# Side-chain substitutions in a minibinder against a Schlafen AlbA-2 domain

The site on this Schlafen AlbA-2 domain-containing protein, from unclassified Acidobacteriota, posed a problem of mixed chemistry. Charged side chains lay among aliphatic and aromatic ones, across helices and loops, and an 83-residue minibinder had to accommodate them all. Every statement about binding here was inferred from computed structures, and nothing was measured.

Target sequence: MILWTQVQETRRMSQDSASELSLKRLLSLLDSPCETADLDFKETIDLEKPRDRVELAKDVLAMANSAGGHIVFGIEDTSRRRVGISTEASAALRDAKTVNDKLKKYCGGYIKVLVAQYEIDDPAGGRIRLALIHVPAAEVYEGSANV

Starting binder: SVEEYVNVSLEGGVLTVILYMNEANARAVLEEALVQLGEAHIKFLKEMEKLAEKGELDEDKAERVVKSFERIHRILMRMLQRA

Folding the sequences together gives this model.
């Protein structure tokens, strides 16, 4: 098992957290064919509903236990239409602390996500607001490679 | 394989983790235990999602189970740091 490599990659992802939340990263994700397990699109979320909290926690945990990933809100899942998020959803997703407090009940306190929001131009005209969650890969203990 | 030295189960709201360790295999067993613990945690959340869809989710009971996952995770991480 190459645990040492996994630990180093996890540390580097933590050092690169700002780039994983950048507008450039968001625009790249929106252009992705979305055929990967590390990118999920959701139209909206209501973190006051237990079902929505549990669903988000499940998705976050699965990504964290793999290679990490991203969740983008404001995208209609089937059509990939960029519909934006409401003021209420924007408030629920306003920062990492707010989101992590709502996830703690189902993920435990050892998994933390990062959050950003952006307003972008919609091809149909006007501006829409999207939210981006980055899920870092879970840290693993450093060990010897090729043992 | 290392998997035969690890058993993680959740039955009746009780999380049980059994590890068969010695000095030679401790690190590999602990790493596998963390993998299986994560898999069990995800399975539990899938079950809670189904209950939430039926309006039957008891959040207080679910949180107590999640706290068990969190406690065992911390224990395994501490053991791994010392191994």

The starting binder met the target with two helices. The first lay against target Lys58, Leu61 and their neighbours, while the second followed the loop from Lys105 to Tyr110. Each design was made from, and compared with, the best so far, called the incumbent.

## p.Ala52Leu

With p.Ala52Leu, computed binding went down. Ala52, in the binder's first helix, had rested against target Arg51, whereas leucine met Pro50. Binder Met48 gained a contact with target Tyr106, but binder Lys46, Glu49 and Glu59 each lost one. The extra bulk may have disturbed the surrounding fit.

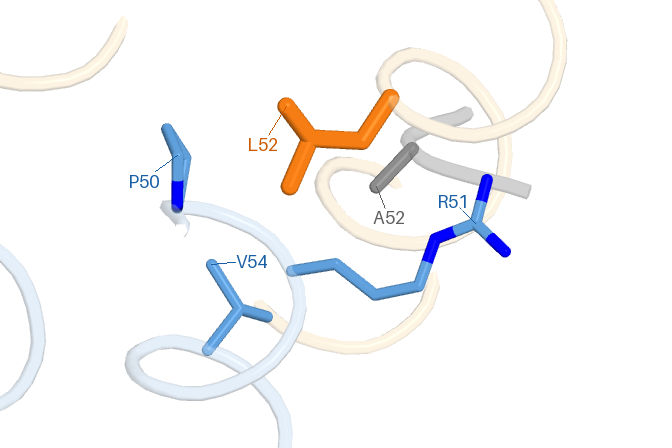
Binder p.Ala52Leu near target Pro50, Arg51 and Val54, with the old side chain gray, the new one orange and target residues blue. Throughout, dashed lines are the polar contacts of just the one model drawn; the text counts only contacts that most of the models share.

## p.Arg27Tyr

The p.Arg27Tyr substitution left predicted binding about the same. Arg27, in the first helix, had only grazed target Tyr141, and tyrosine found no lasting partner. Little seemed to depend on this peripheral side chain.

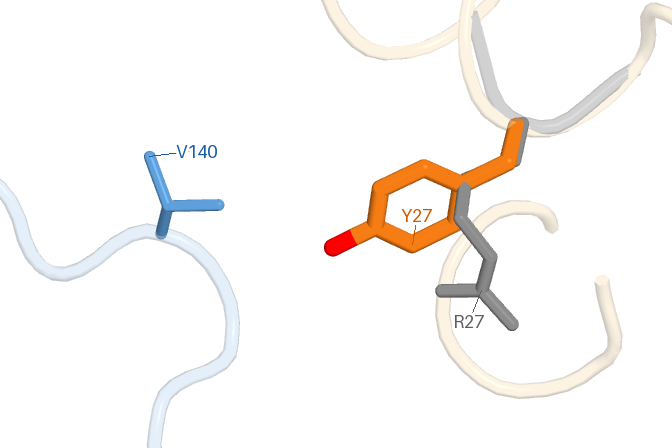
Binder p.Arg27Tyr with target Val140, the old binder overlaid on the new pose.

## p.Leu45Phe

A large predicted loss followed p.Leu45Phe. Leu45, in the first helix, had nestled among target Ala57, Lys58 and Tyr106. With phenylalanine, the binder could not be placed reliably. The ring preserved hydrophobicity but was probably too broad and rigid for the space.

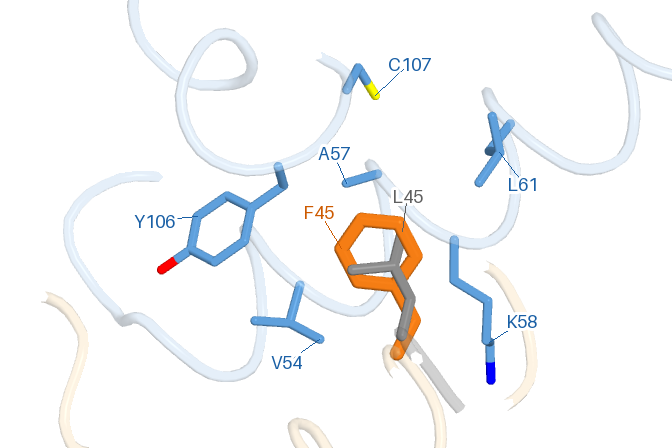
Binder p.Leu45Phe amid target Val54, Ala57, Lys58, Leu61, Tyr106 and Cys107.

## p.Glu49Ile

Predicted binding was stronger with p.Glu49Ile, and this design became the incumbent. Glu49, one helical turn from Leu45, had formed a salt bridge with target Lys58 but also sat near the like charge of target Glu55. Isoleucine touched both residues and added Arg51 and Val54. Binder Leu45 now reached Val54 too, and binder Glu31 met target Tyr141, although binder Glu59 left target Lys105.

Removing the repulsion and covering Val54 apparently outweighed the lost salt bridge. Charged residues have nonpolar stems, so even a highly charged patch can accept an aliphatic partner.

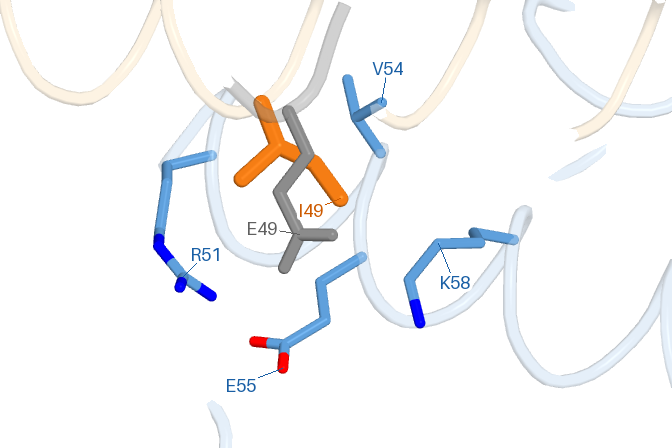
Binder p.Glu49Ile beside target Arg51, Val54, Glu55 and Lys58.

## p.Leu45Val + p.Glu59Asp

Together, p.Leu45Val + p.Glu59Asp were predicted to destabilize the complex severely. The pose moved, and of leucine's four target partners, valine retained only Lys58. In the second helix, Asp59 preserved glutamate's salt bridge to target Arg53 and hydrogen bond to Tyr106, while exchanging Pro50 for Lys105. Since those polar links survived, lost packing at position 45 was the likelier cause, though this pair could not establish it.

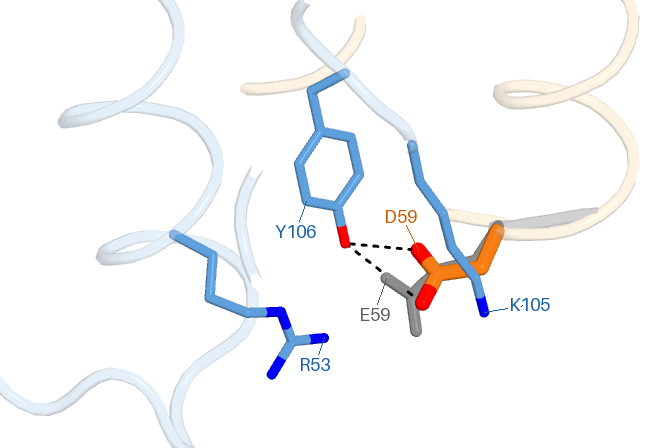
Binder p.Glu59Asp with target Arg53, Lys105 and Tyr106, the old binder overlaid on the new pose.

## p.Ile49Tyr + p.Glu70Gln

The design carrying p.Ile49Tyr + p.Glu70Gln was less likely to bind, by the model. Tyr49 kept target Arg51 and Glu55 but gave up Val54 and Lys58, and binder Leu45 also lost Val54. In the second helix, Gln70 hydrogen-bonded to the backbone of target Gly108, where glutamate had used Gly109, and it also touched Tyr110. A new hydrogen bond joined binder His41 to target Tyr110. Poorer coverage of Val54 offered a plausible explanation, but either substitution could have contributed.

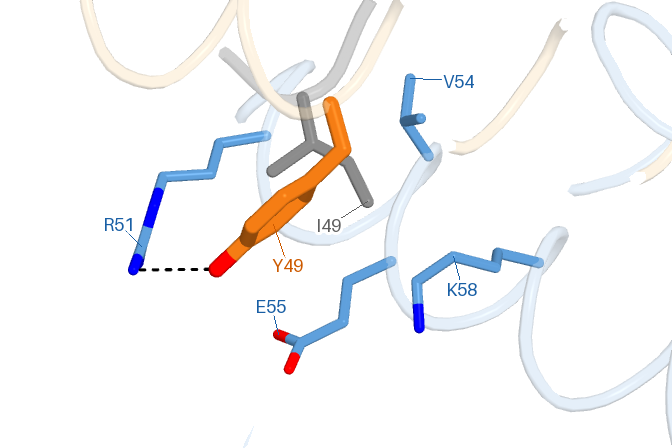
Binder p.Ile49Tyr beside target Arg51, Val54, Glu55 and Lys58.

## p.Gln81Asn

Computed binding held roughly steady after p.Gln81Asn. Neither amide, near the end of the second helix, engaged the target consistently. The contact between binder Glu31 and target Tyr141 disappeared, suggesting that it had mattered little.

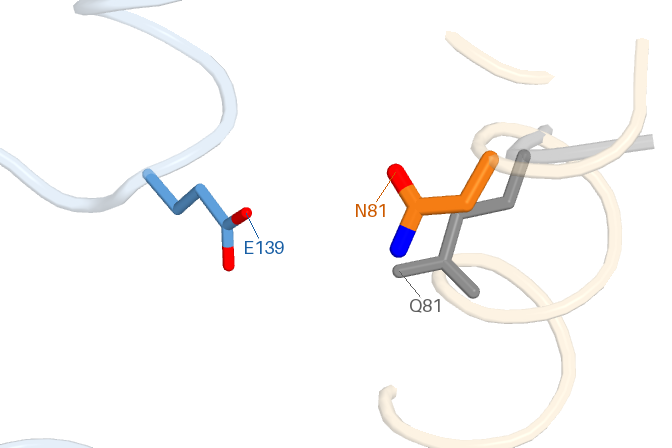
Binder p.Gln81Asn shown with target Glu139.

## p.Lys46Met

There was no clear predicted gain or loss from p.Lys46Met. Methionine lay along target Lys58, just as lysine had. This first-helix position apparently supplied a long side chain for contact, with the charge making little difference. Lys46 stayed in the incumbent.

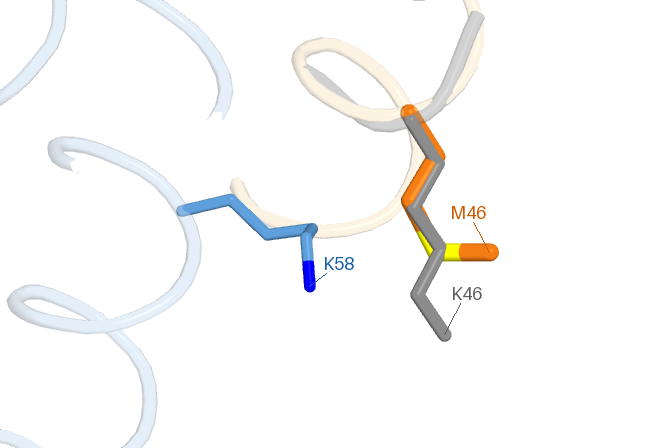
Binder p.Lys46Met next to target Lys58.

## p.Leu45Gln

With p.Leu45Gln, predicted binding was far weaker. Leucine had contacted target Val54, Ala57, Lys58 and Tyr106, but the glutamine design yielded no trustworthy arrangement of the complex. Glutamine is close to leucine in size, so the likely cost was burying a polar amide among largely nonpolar surfaces.

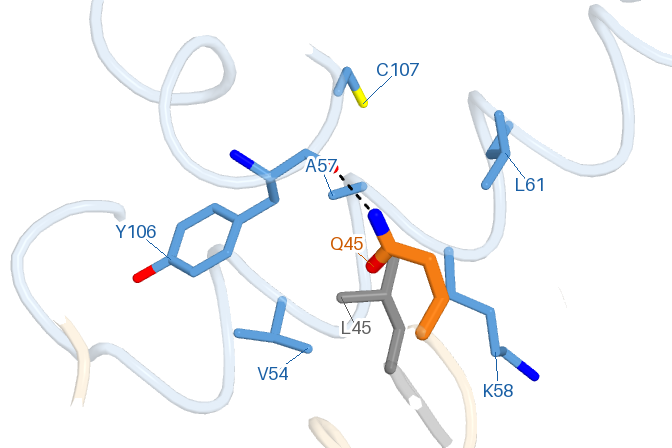
Binder p.Leu45Gln amid target Val54, Ala57, Lys58, Leu61, Tyr106 and Cys107.

## p.Leu45His + p.Lys46His

Computed binding went down sharply with p.Leu45His + p.Lys46His. No dependable pose emerged to replace leucine's four contacts or lysine's contact with target Lys58. His45 combined a ring with polarity, two features that had each fared badly there, although a cost from His46 could not be excluded.

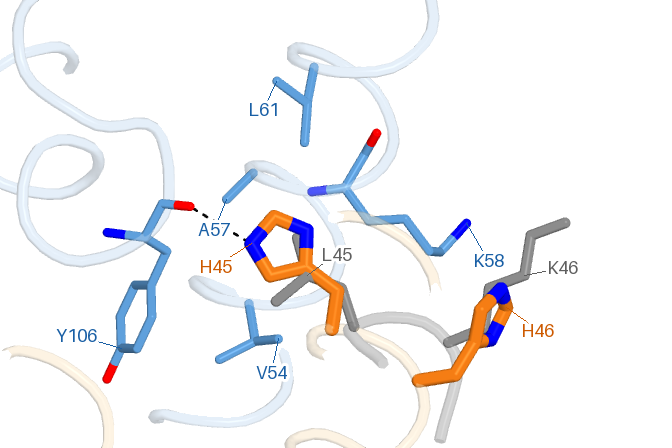
Binder p.Leu45His + p.Lys46His near target Val54, Ala57, Lys58, Leu61 and Tyr106.

## p.Leu45Val

On its own, p.Leu45Val brought a large predicted loss. Valine kept target Lys58 and Tyr106 and picked up Leu61, but no longer reached Val54 or Ala57. The binder shifted, forming hydrogen bonds from its Gly38 backbone to target Asn65 and from its His41 to target Tyr110. Binder Glu70 lost its bond to the target Gly109 backbone.

The new bonds evidently did not compensate for the shorter side chain. Valine alone was therefore enough to produce a setback like the one seen when it was paired with Asp59.

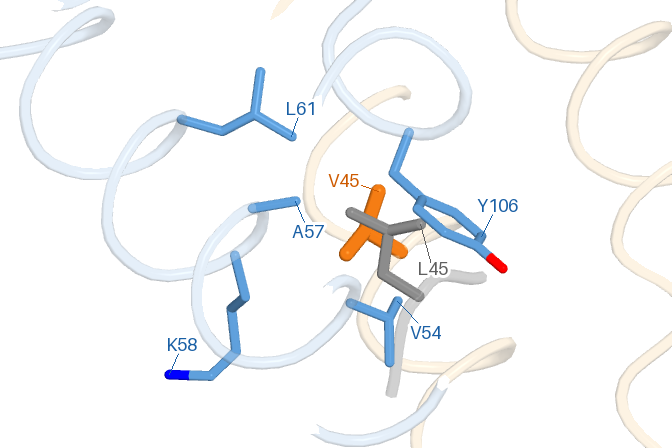
Binder p.Leu45Val amid target Val54, Ala57, Lys58, Leu61 and Tyr106.

## p.Leu45Ile

The p.Leu45Ile substitution was predicted to destabilize the complex, though less than valine had. Isoleucine likewise traded target Val54 and Ala57 for Leu61, and the same new hydrogen bonds appeared at binder Gly38 and His41. Binder Ile49 lost target Arg51.

Isoleucine matches leucine in volume but branches nearer the backbone, as valine does. Leucine's more distant branch probably gave it the reach this pocket needed.

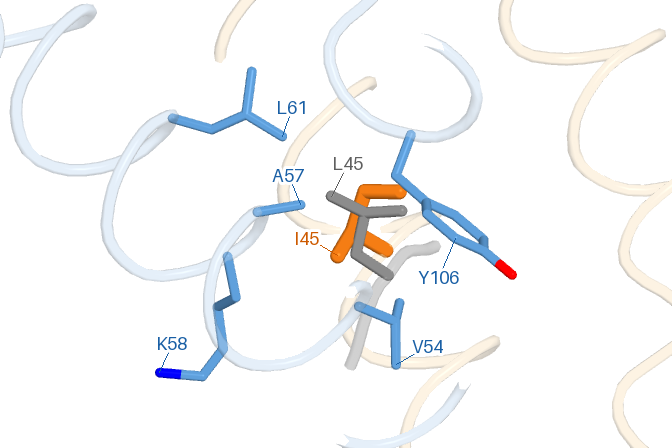
Binder p.Leu45Ile amid target Val54, Ala57, Lys58, Leu61 and Tyr106.

## p.Glu31Leu + p.His73Arg

A predicted gain came with p.Glu31Leu + p.His73Arg, and both joined Ile49 in the new incumbent. In the first helix, Glu31 had touched target Tyr141, whereas leucine just brushed Val140. In the second, Arg73 lay against target Tyr110, as histidine had.

These contacts did not explain the gain. Arginine can stack on aromatic rings, and both substitutions made the binder less negative near target Glu139, but neither was tested alone.

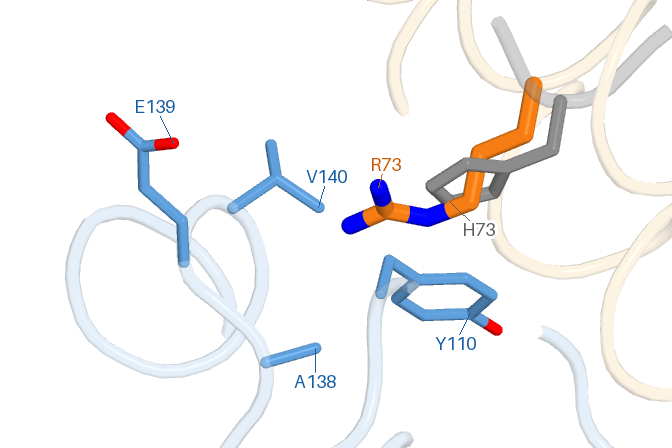
Binder p.His73Arg near target Tyr110, Ala138, Glu139 and Val140.

## p.Ile49Glu + p.Arg73Lys

Predicted binding was weaker with p.Ile49Glu + p.Arg73Lys. Restoring glutamate brought back both the salt bridge to target Lys58 and the like-charge approach to Glu55. Position 49 lost target Arg51 and Val54, and binder Leu45 again lost Val54. Lys73 maintained the contact with target Tyr110. The result agreed with the earlier preference for isoleucine, while leaving lysine's share unresolved.

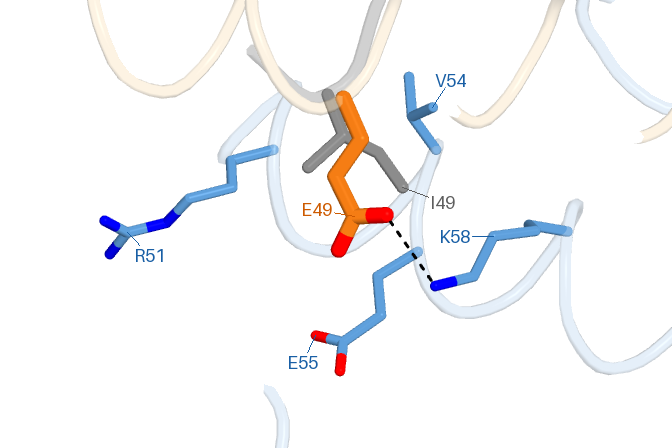
Binder p.Ile49Glu beside target Arg51, Val54, Glu55 and Lys58.

## p.Ile49Asp + p.Val66Ser

By the model, p.Ile49Asp + p.Val66Ser made the design less likely to bind. Asp49 formed a salt bridge with target Arg51 but abandoned Val54, Glu55 and Lys58. In the second helix, Val66 had covered target Lys105 and Tyr106; serine retained only Tyr106 and hydrogen-bonded to its backbone. Binder Leu45 lost target Val54, and binder Glu59 stopped resting against target Tyr106. Both substitutions exchanged nonpolar surface for a polar link, apparently a poor trade in combination.

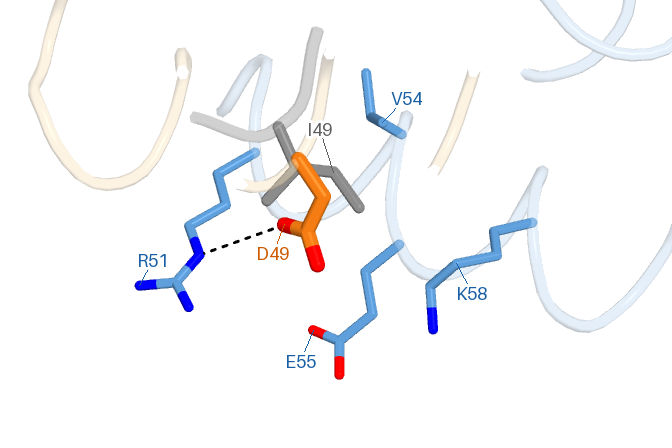
Binder p.Ile49Asp beside target Arg51, Val54, Glu55 and Lys58.

## p.Ile49Leu + p.Glu59Lys

Computed binding went far down with p.Ile49Leu + p.Glu59Lys. The binder changed position, and neither new residue held a persistent target contact. Gone were isoleucine's four contacts, along with glutamate's salt bridge to target Arg53 and hydrogen bond to Tyr106. Placing lysine opposite Arg53 plausibly caused repulsion, so this design said little about Leu49 by itself.

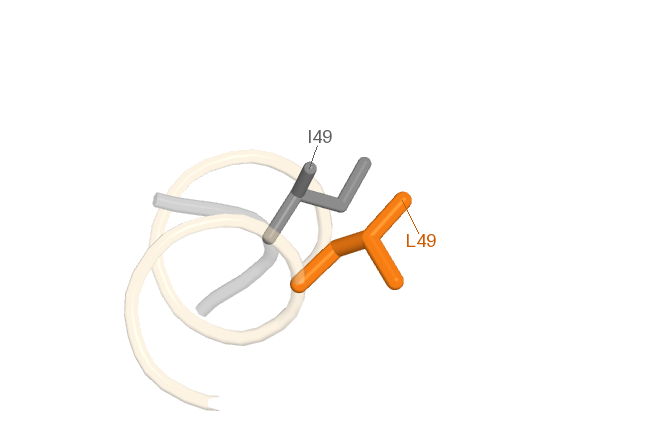
Binder p.Ile49Leu, with the old binder overlaid on the new pose and no target residue near enough to draw.

## The resulting binder

The best design carried p.Glu31Leu + p.Glu49Ile + p.His73Arg. Its predicted binding was far stronger than that of the starting binder, and its interface was modelled with confidence.

Final binder: SVEEYVNVSLEGGVLTVILYMNEANARAVLLEALVQLGEAHIKFLKEMIKLAEKGELDEDKAERVVKSFERIRRILMRMLQRA

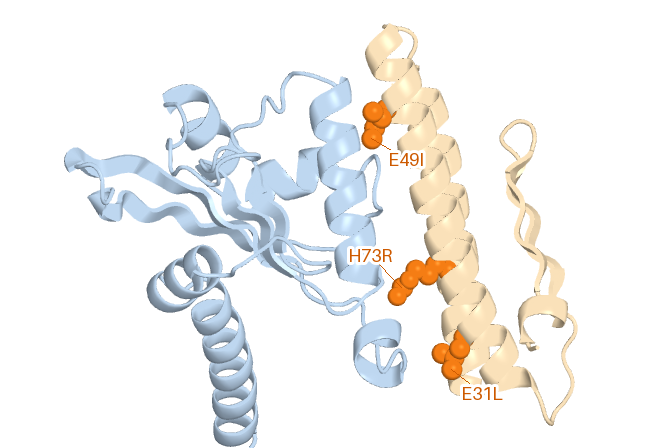
The final complex, with the target pale blue, the binder pale orange and the side chains that differ from the start as orange spheres.

## What the target wanted from a binder

The predictions favored a closely fitted aliphatic pair on the binder's first helix. Position 45 called for leucine against target Val54, Ala57, Lys58 and Tyr106. Isoleucine suited position 49, spanning target Arg51, Val54, Glu55 and Lys58. Nearby, a small residue was preferred at 52, and 46 accepted lysine or methionine. Binder His41 and Ile42 flanked this core at target Leu61 but were never varied.

On the second helix, the favored design kept an acid at 59 for target Arg53 and Tyr106, valine at 66 for Lys105 and Tyr106, glutamate at 70 for the Gly109 backbone, and arginine at 73 for Tyr110. These preferences, like that for binder Leu31, rested only on paired substitutions. Positions 27 and 81 appeared indifferent to the changes tried.

The predictions argued most strongly against aromatic, polar or beta-branched residues at binder position 45. They also disfavored glutamate at 49 and leucine at 52 and, less certainly, aspartate or tyrosine at 49 and a positive charge at 59. Around target Val54, they consistently favored keeping the nonpolar packing over adding a salt bridge or hydrogen bond.